Side-chain preferences of a nanobody modelled against a PadR family regulator

The starting design is a nanobody (VHH) that sets all three CDR loops against a mostly helical surface of its target, a bacterial PadR family transcriptional regulator. Every structure and outcome here is computed, so any statement about binding is a prediction from a modelled interface, not a measurement.

Target sequence: MTRGSHLGELEELVLLAAMRLGRDAYGAAIRRELRRRAGRAPSVSTIYVTLMRLEEKGFVRSRLGDSTSPRGGRPKRLFEPTPEGVEELQAARQVRERMWEGLEALEAGGAGGDGGG

Starting nanobody: QVQLVESGGGLVQPGGSLRLSCAASGFTFILSAMTWVRQAPGKGPEWIATIDVLLDTAYDDSTKGRFTISRDNAKNTLYLQMTSLKPEDTALYYCAKLRGMLITPSGLDIDYRGPGTQVTVSS

Computed backbone of the complex, before any changes:
Amino acid sequence: MTRGSHLGELEELVLLAAMRLGRDAYGAAIRRELRRRAGRAPSVSTIYVTLMRLEEKGFVRSRLGDSTSPRGGRPKRLFEPTPEGVEELQAARQVRERMWEGLEALEAGGAGGDGGG
Amino acid sequence: QVQLVESGGGLVQPGGSLRLSCAASGFTFILSAMTWVRQAPGKGPEWIATIDVLLDTAYDDSTKGRFTISRDNAKNTLYLQMTSLKPEDTALYYCAKLRGMLITPSGLDIDYRGPGTQVTVSS
Repeated sequence: MTRGSHLGELEELVLLAAMRLGRDAYGAAIRRELRRRAGRAPSVSTIYVTLMRLEEKGFVRSRLGDSTSPRGGRPKRLFEPTPEGVEELQAARQVRERMWEGLEALEAGGAGGDGGG
Repeated sequence: QVQLVESGGGLVQPGGSLRLSCAASGFTFILSAMTWVRQAPGKGPEWIATIDVLLDTAYDDSTKGRFTISRDNAKNTLYLQMTSLKPEDTALYYCAKLRGMLITPSGLDIDYRGPGTQVTVSS
């Protein structure tokens, strides 16, 4: 099928953060990645809503984590990307690359003009 | 059962080209970062190149510009295109499945590797 589900902006960022965390991504860890890499800090509840939407679209899968590590804590719900989620990220990147094509001056300089003294 | 089977090695003259293939099975190929490593007799392993699940690549400086890593997720196959081969490229070349999905600065976390294919560059 040439027609797929589209990622919203926050969905894309959350999915990318989950990619970096591997198969053990959870809300607080995703929030730290978004803050560190993107300067964004949505609430943990907003991140879980976003993860539920990604799971409904088939782009992530969840499971309960291992209970052997945290003393006295309950298991975390962990998220991992699916093959479909990876394909969707690749497609989104390709679209962006095509839209940037021919705009290399903005990318190279960040200012779009003579930034000289 | 994870299997990685390399092919495409052989004897080639200096300046020649080869394309190595690595057929993968027993795991979800698209979800794994993949890498090529080589080892010459009497030497330690040398990293060549890595390609991740987002198709970003990284190369060791010694082969950058001569070797190209690629993957075909529909065929579960990893490739290494080698050009301008030199005698010092003579080695056993093997592919490996990494535990992670993305290239990381912390180095290689190899999960499984294949038996390798021999490349010999000689007159």

Residues are numbered sequentially along each chain, not by an antibody scheme. In CDR1, I30 rests against target P83, V86 and E87, and L31 against P83. In CDR2, V53 meets target M19 and V86 and L54 meets M19 and L89, with backbone hydrogen bonds to target Q90 and R93 respectively, while D56 forms a salt bridge with R93. In CDR3, M101 lies on target M19 and P81, and L102 on target M19 and R20. Each trial alters the best nanobody so far, called the parent.

1. The swap I30L changes the CDR1 isoleucine lying against target P83, V86 and E87. The variant scores far below the parent and is dropped. The model no longer places the binder reliably, so there are no new contacts to interpret. Since the two side chains are isomers, shape is a likelier cause than hydrophobicity.

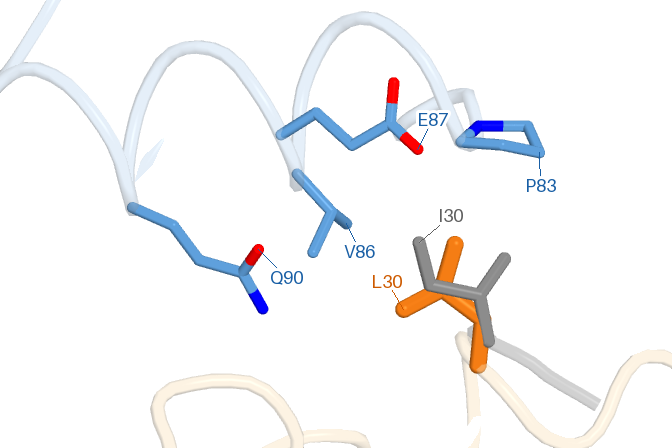
Binder swap I30L, with the old side chain in gray, the new one in orange and target P83, V86, E87 and Q90 in blue. In every panel, a dashed line is a polar contact in that particular model; only those that persist from model to model count as bonds in the text.

2. Next in CDR1, L31M replaces a leucine that touches only target P83. This design scores above the parent and takes its place. M31 keeps that contact and adds target T82 and V86, suggesting that a longer, flexible side chain spreads better over the start of this helix.

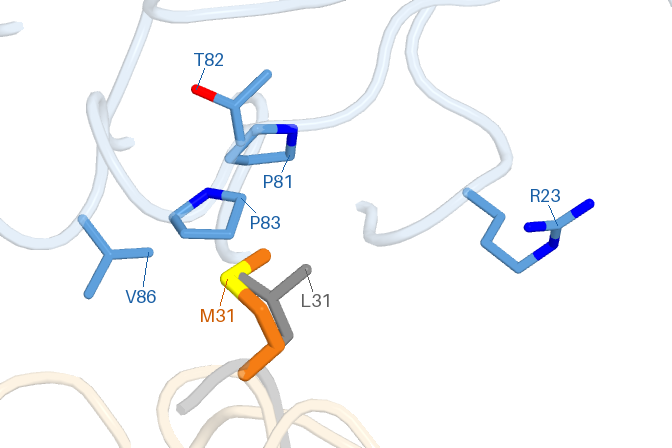
Binder swap L31M beside target P81, T82, P83 and V86.

3. In CDR2, L55I alters a leucine that only grazes target Q90. The result scores below the parent, and leucine stays. I55 grazes the same residue, so the contacts do not explain the loss.

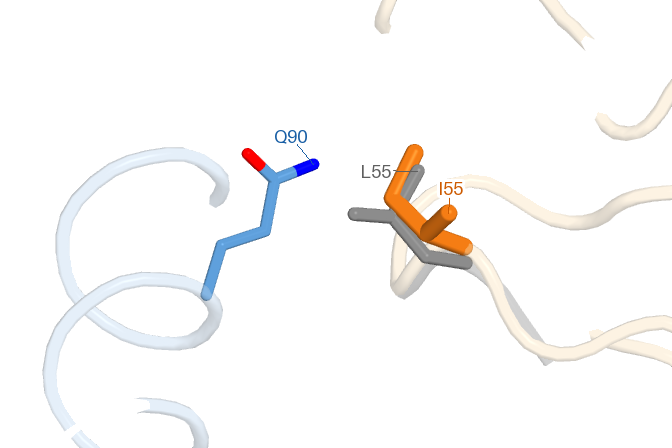
Binder swap L55I beside target Q90.

4. I30M puts methionine in place of the CDR1 isoleucine on target P83, V86 and E87. The variant scores about level with the parent, which is retained. M30 touches the same residues. An unbranched chain can perhaps adapt to the space isoleucine fills, whereas the forked end of leucine cannot.

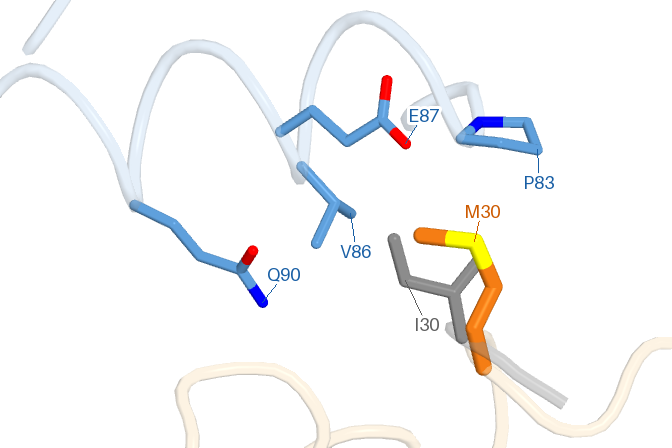
Binder swap I30M with target P83, V86, E87 and Q90.

5. D56T exchanges the CDR2 aspartate, salt-bridged to target R93, for a neutral threonine. It scores above the parent and is carried forward. T56 makes a hydrogen bond to the same arginine. One possible reason for the gain is that a hydroxyl keeps a polar partner for it while costing less than a carboxylate to strip of water.

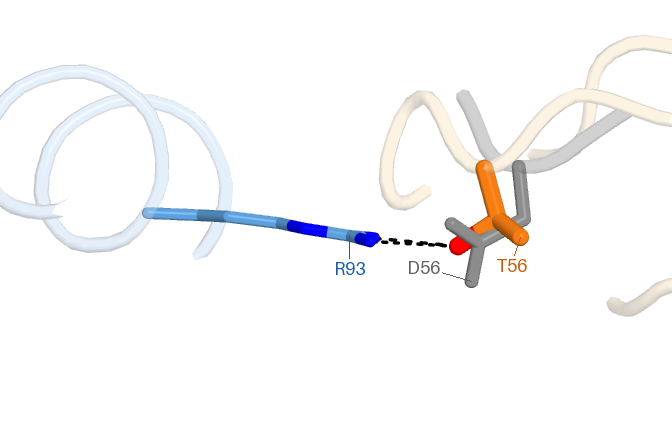
Binder swap D56T beside target R93.

6. In CDR3, L102I changes the leucine resting on target M19 and R20. The design scores below the parent and is set aside. I102 retains both partners, but elsewhere binder V53 gains target M19, binder M101 gains target P81, and binder L55 loses the packing it has in this parent against target Q90. The interface seems to shift, although these mixed changes give no clear cause.

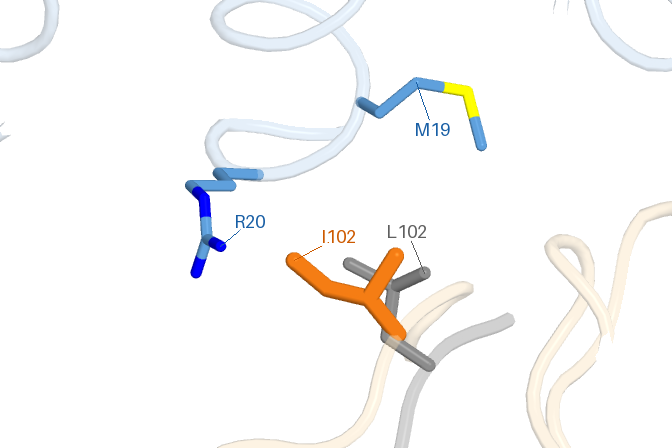
Binder swap L102I with target M19 and R20.

7. L55Q introduces an amide in CDR2, where the parent's leucine lies against target Q90. It scores far below the parent and is not kept. Q55 only brushes target Q90 and R93, while binder I30 loses target V86 and binder M101 gains target P81. Taken with L55I, this suggests that both the nonpolar character and the shape of leucine matter, even beside a polar target residue.

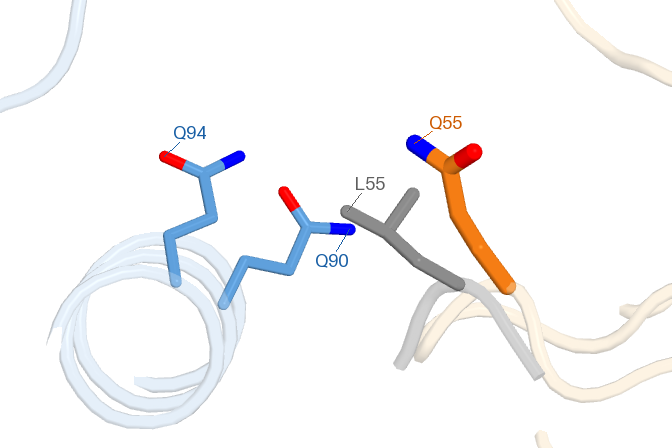
Binder swap L55Q with target Q90 and Q94.

8. M31Q replaces the CDR1 methionine covering target T82, P83 and V86 with a polar chain of similar length. The variant scores far below the parent, so methionine remains. No dependable bound arrangement emerges. Because leucine and methionine both sit against the target here, the likely difficulty is burying an amide against proline and valine, whose side chains offer it no hydrogen bonds.

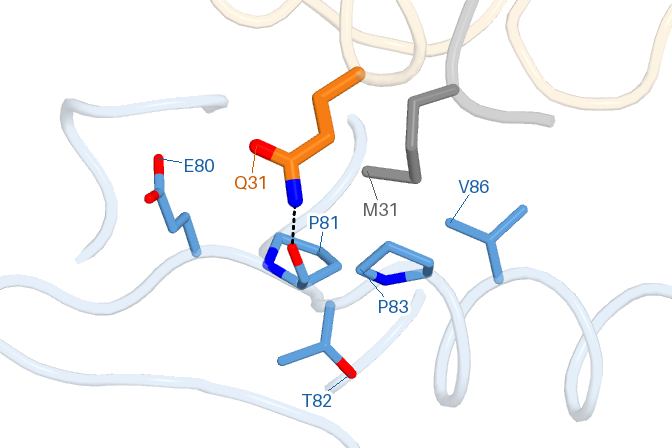
Binder swap M31Q with target E80, P81, T82, P83 and V86.

9. V53A+M101Y alters two loops at once. In the parent, V53 of CDR2 touches target V86 and makes a backbone hydrogen bond to Q90, while M101 of CDR3 touches target M19. The pair scores above the parent, and both swaps are adopted. A53 gives up V86 but keeps the hydrogen bond, and Y101 spans target M19, G22 and P81. The broad ring plausibly covers this patch better, but the trial cannot divide the credit between the swaps.

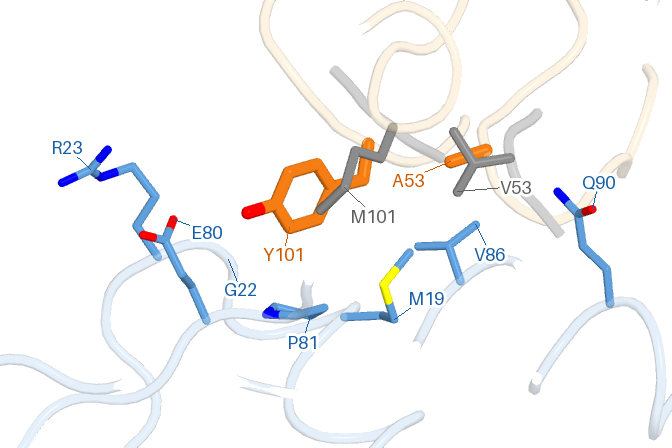
Binder swaps V53A+M101Y with target M19, G22, P81, V86 and Q90.

10. L54V shortens the CDR2 leucine that contacts target M19 and L89 and makes a backbone hydrogen bond to R93. The score is essentially unchanged, and the parent stands. V54 loses M19 but keeps the rest. Meanwhile binder T28 reaches target P83, and binder I30 and N73 engage target Q90, the latter by a hydrogen bond. These additions may offset the lost contact.

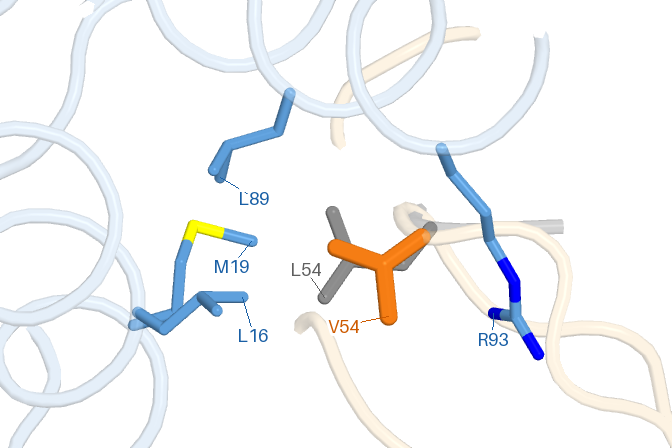
Binder swap L54V with target L16, M19, L89 and R93.

11. L102V trims the CDR3 leucine on target M19 and R20. Scoring roughly on a par with the parent, it is not taken forward. V102 holds both contacts, and binder Y101 gains a hydrogen bond to target E80. Valine branches near the backbone just as isoleucine does, so that feature alone is unlikely to explain L102I, although the two trials have different parents.

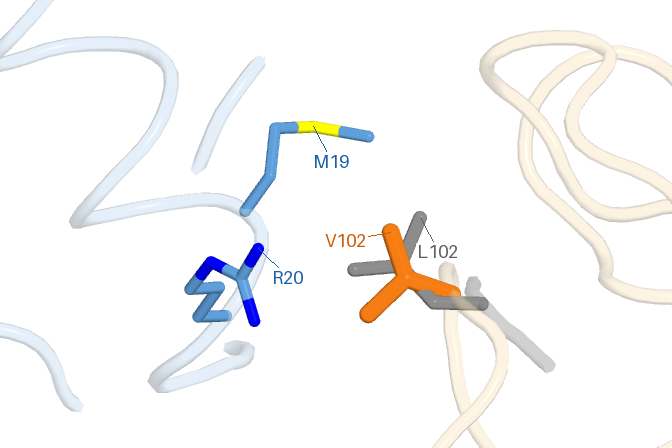
Binder swap L102V with target M19 and R20.

12. Y101V substitutes a small aliphatic group for the CDR3 ring spanning target M19, G22 and P81. It scores below the parent and is discarded. V101 scarcely reaches M19 and leaves the other two. New contacts from binder I30 and N73 to target Q90 apparently fail to make up for the uncovered patch.

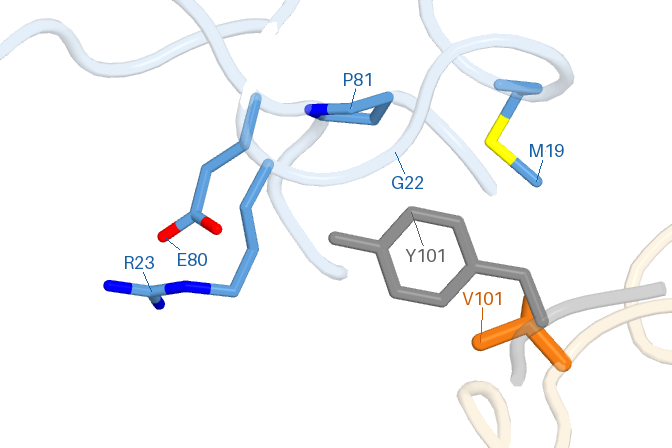
Binder swap Y101V with target M19, G22, R23, E80 and P81.

13. Y101I places isoleucine at the same site, where tyrosine lies over target M19, G22 and P81. This also scores below the parent, which stays. I101 packs against M19 alone, and binder N73 gains a hydrogen bond to target Q90. Hydrophobicity without the ring's reach seems insufficient.

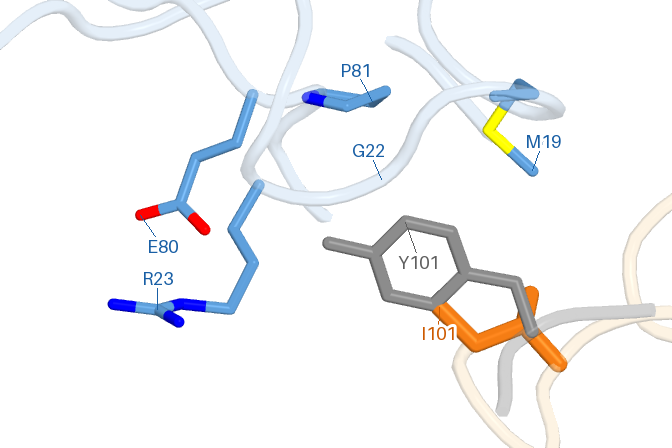
Binder swap Y101I with target M19, G22, R23, E80 and P81.

14. L55T+Y101H changes both the CDR2 leucine on target Q90 and the CDR3 tyrosine on target M19, G22 and P81. Together they score far below the parent, and neither is kept. T55 merely skims target Q90 and R93, and H101 retains only M19. Each site receives a smaller, more polar residue and loses packing, so either or both may be responsible.

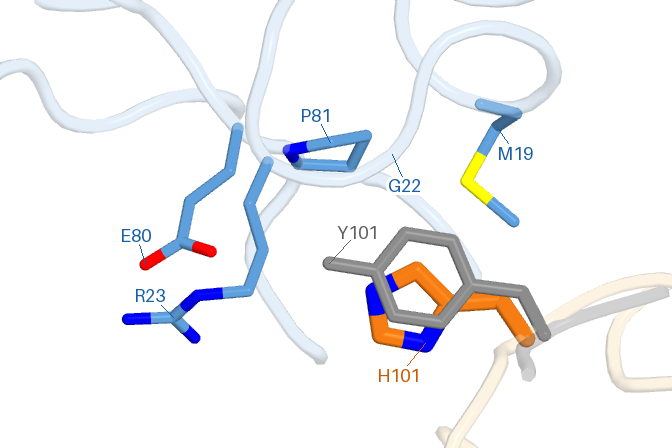
Binder swap Y101H with target M19, G22, R23, E80 and P81.

15. Y101N trades the tyrosine over target M19, G22 and P81 for a short amide. The design scores far below the parent, leaving tyrosine in place. N101 makes only glancing contact with M19. Valine loses similar contacts at a smaller cost, which suggests an added penalty for a short polar group on this largely nonpolar patch.

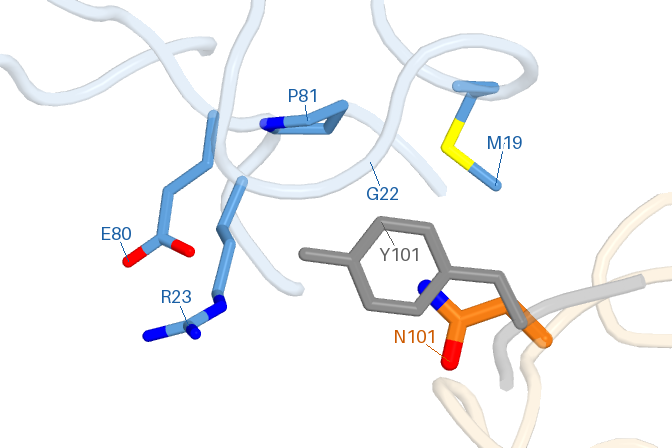
Binder swap Y101N with target M19, G22, R23, E80 and P81.

16. L54M replaces the CDR2 leucine that sits on target M19 and L89 with a backbone hydrogen bond to R93. It scores below the parent and is not adopted. M54 preserves all these interactions, so the contacts leave the decline unexplained.

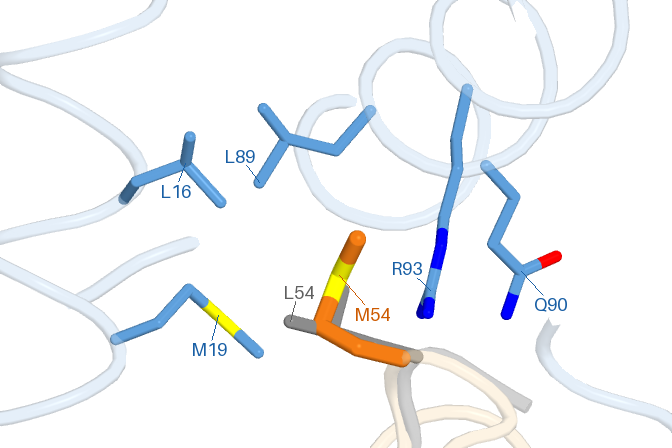
Binder swap L54M with target L16, M19, L89, Q90 and R93.

The best design is the one from trial 9, carrying L31M+V53A+D56T+M101Y. It scores far above the starting nanobody, and its interface is predicted with confidence.

Final nanobody: QVQLVESGGGLVQPGGSLRLSCAASGFTFIMSAMTWVRQAPGKGPEWIATIDALLTTAYDDSTKGRFTISRDNAKNTLYLQMTSLKPEDTALYYCAKLRGYLITPSGLDIDYRGPGTQVTVSS

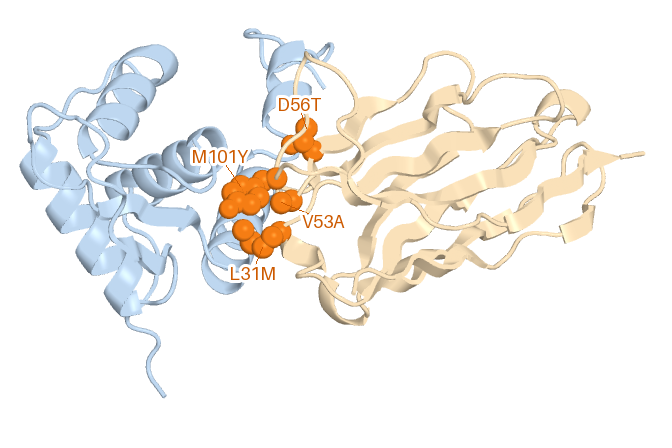
The whole final complex, with the target in pale blue, the binder in pale orange and the side chains that differ from the start as orange spheres.

Against this target, the predictions favor nonpolar cover over two patches, with hydrogen bonds alongside. On the patch around target P83 and V86, they favor methionine at binder position 31 and isoleucine or methionine at 30. On the patch around target M19, they favor a broad tyrosine at binder position 101, reaching target G22 and P81, supported by leucine or valine at binder positions 54 and 102. Along target Q90 and R93, the preferred CDR2 keeps backbone hydrogen bonds at 53 and 54, leucine at 55, and threonine over aspartate at 56. Alanine suffices at 53, at least in the company of Y101.

The swaps to avoid most, by these predictions, are glutamine at binder position 31 or 55, asparagine at 101, leucine at 30, and the pair L55T+Y101H. Lesser penalties attend valine or isoleucine at 101, isoleucine at 55 or 102, and methionine at 54. Predicted binding thus appears to depend on the shape of each nonpolar side chain as well as on its hydrophobicity.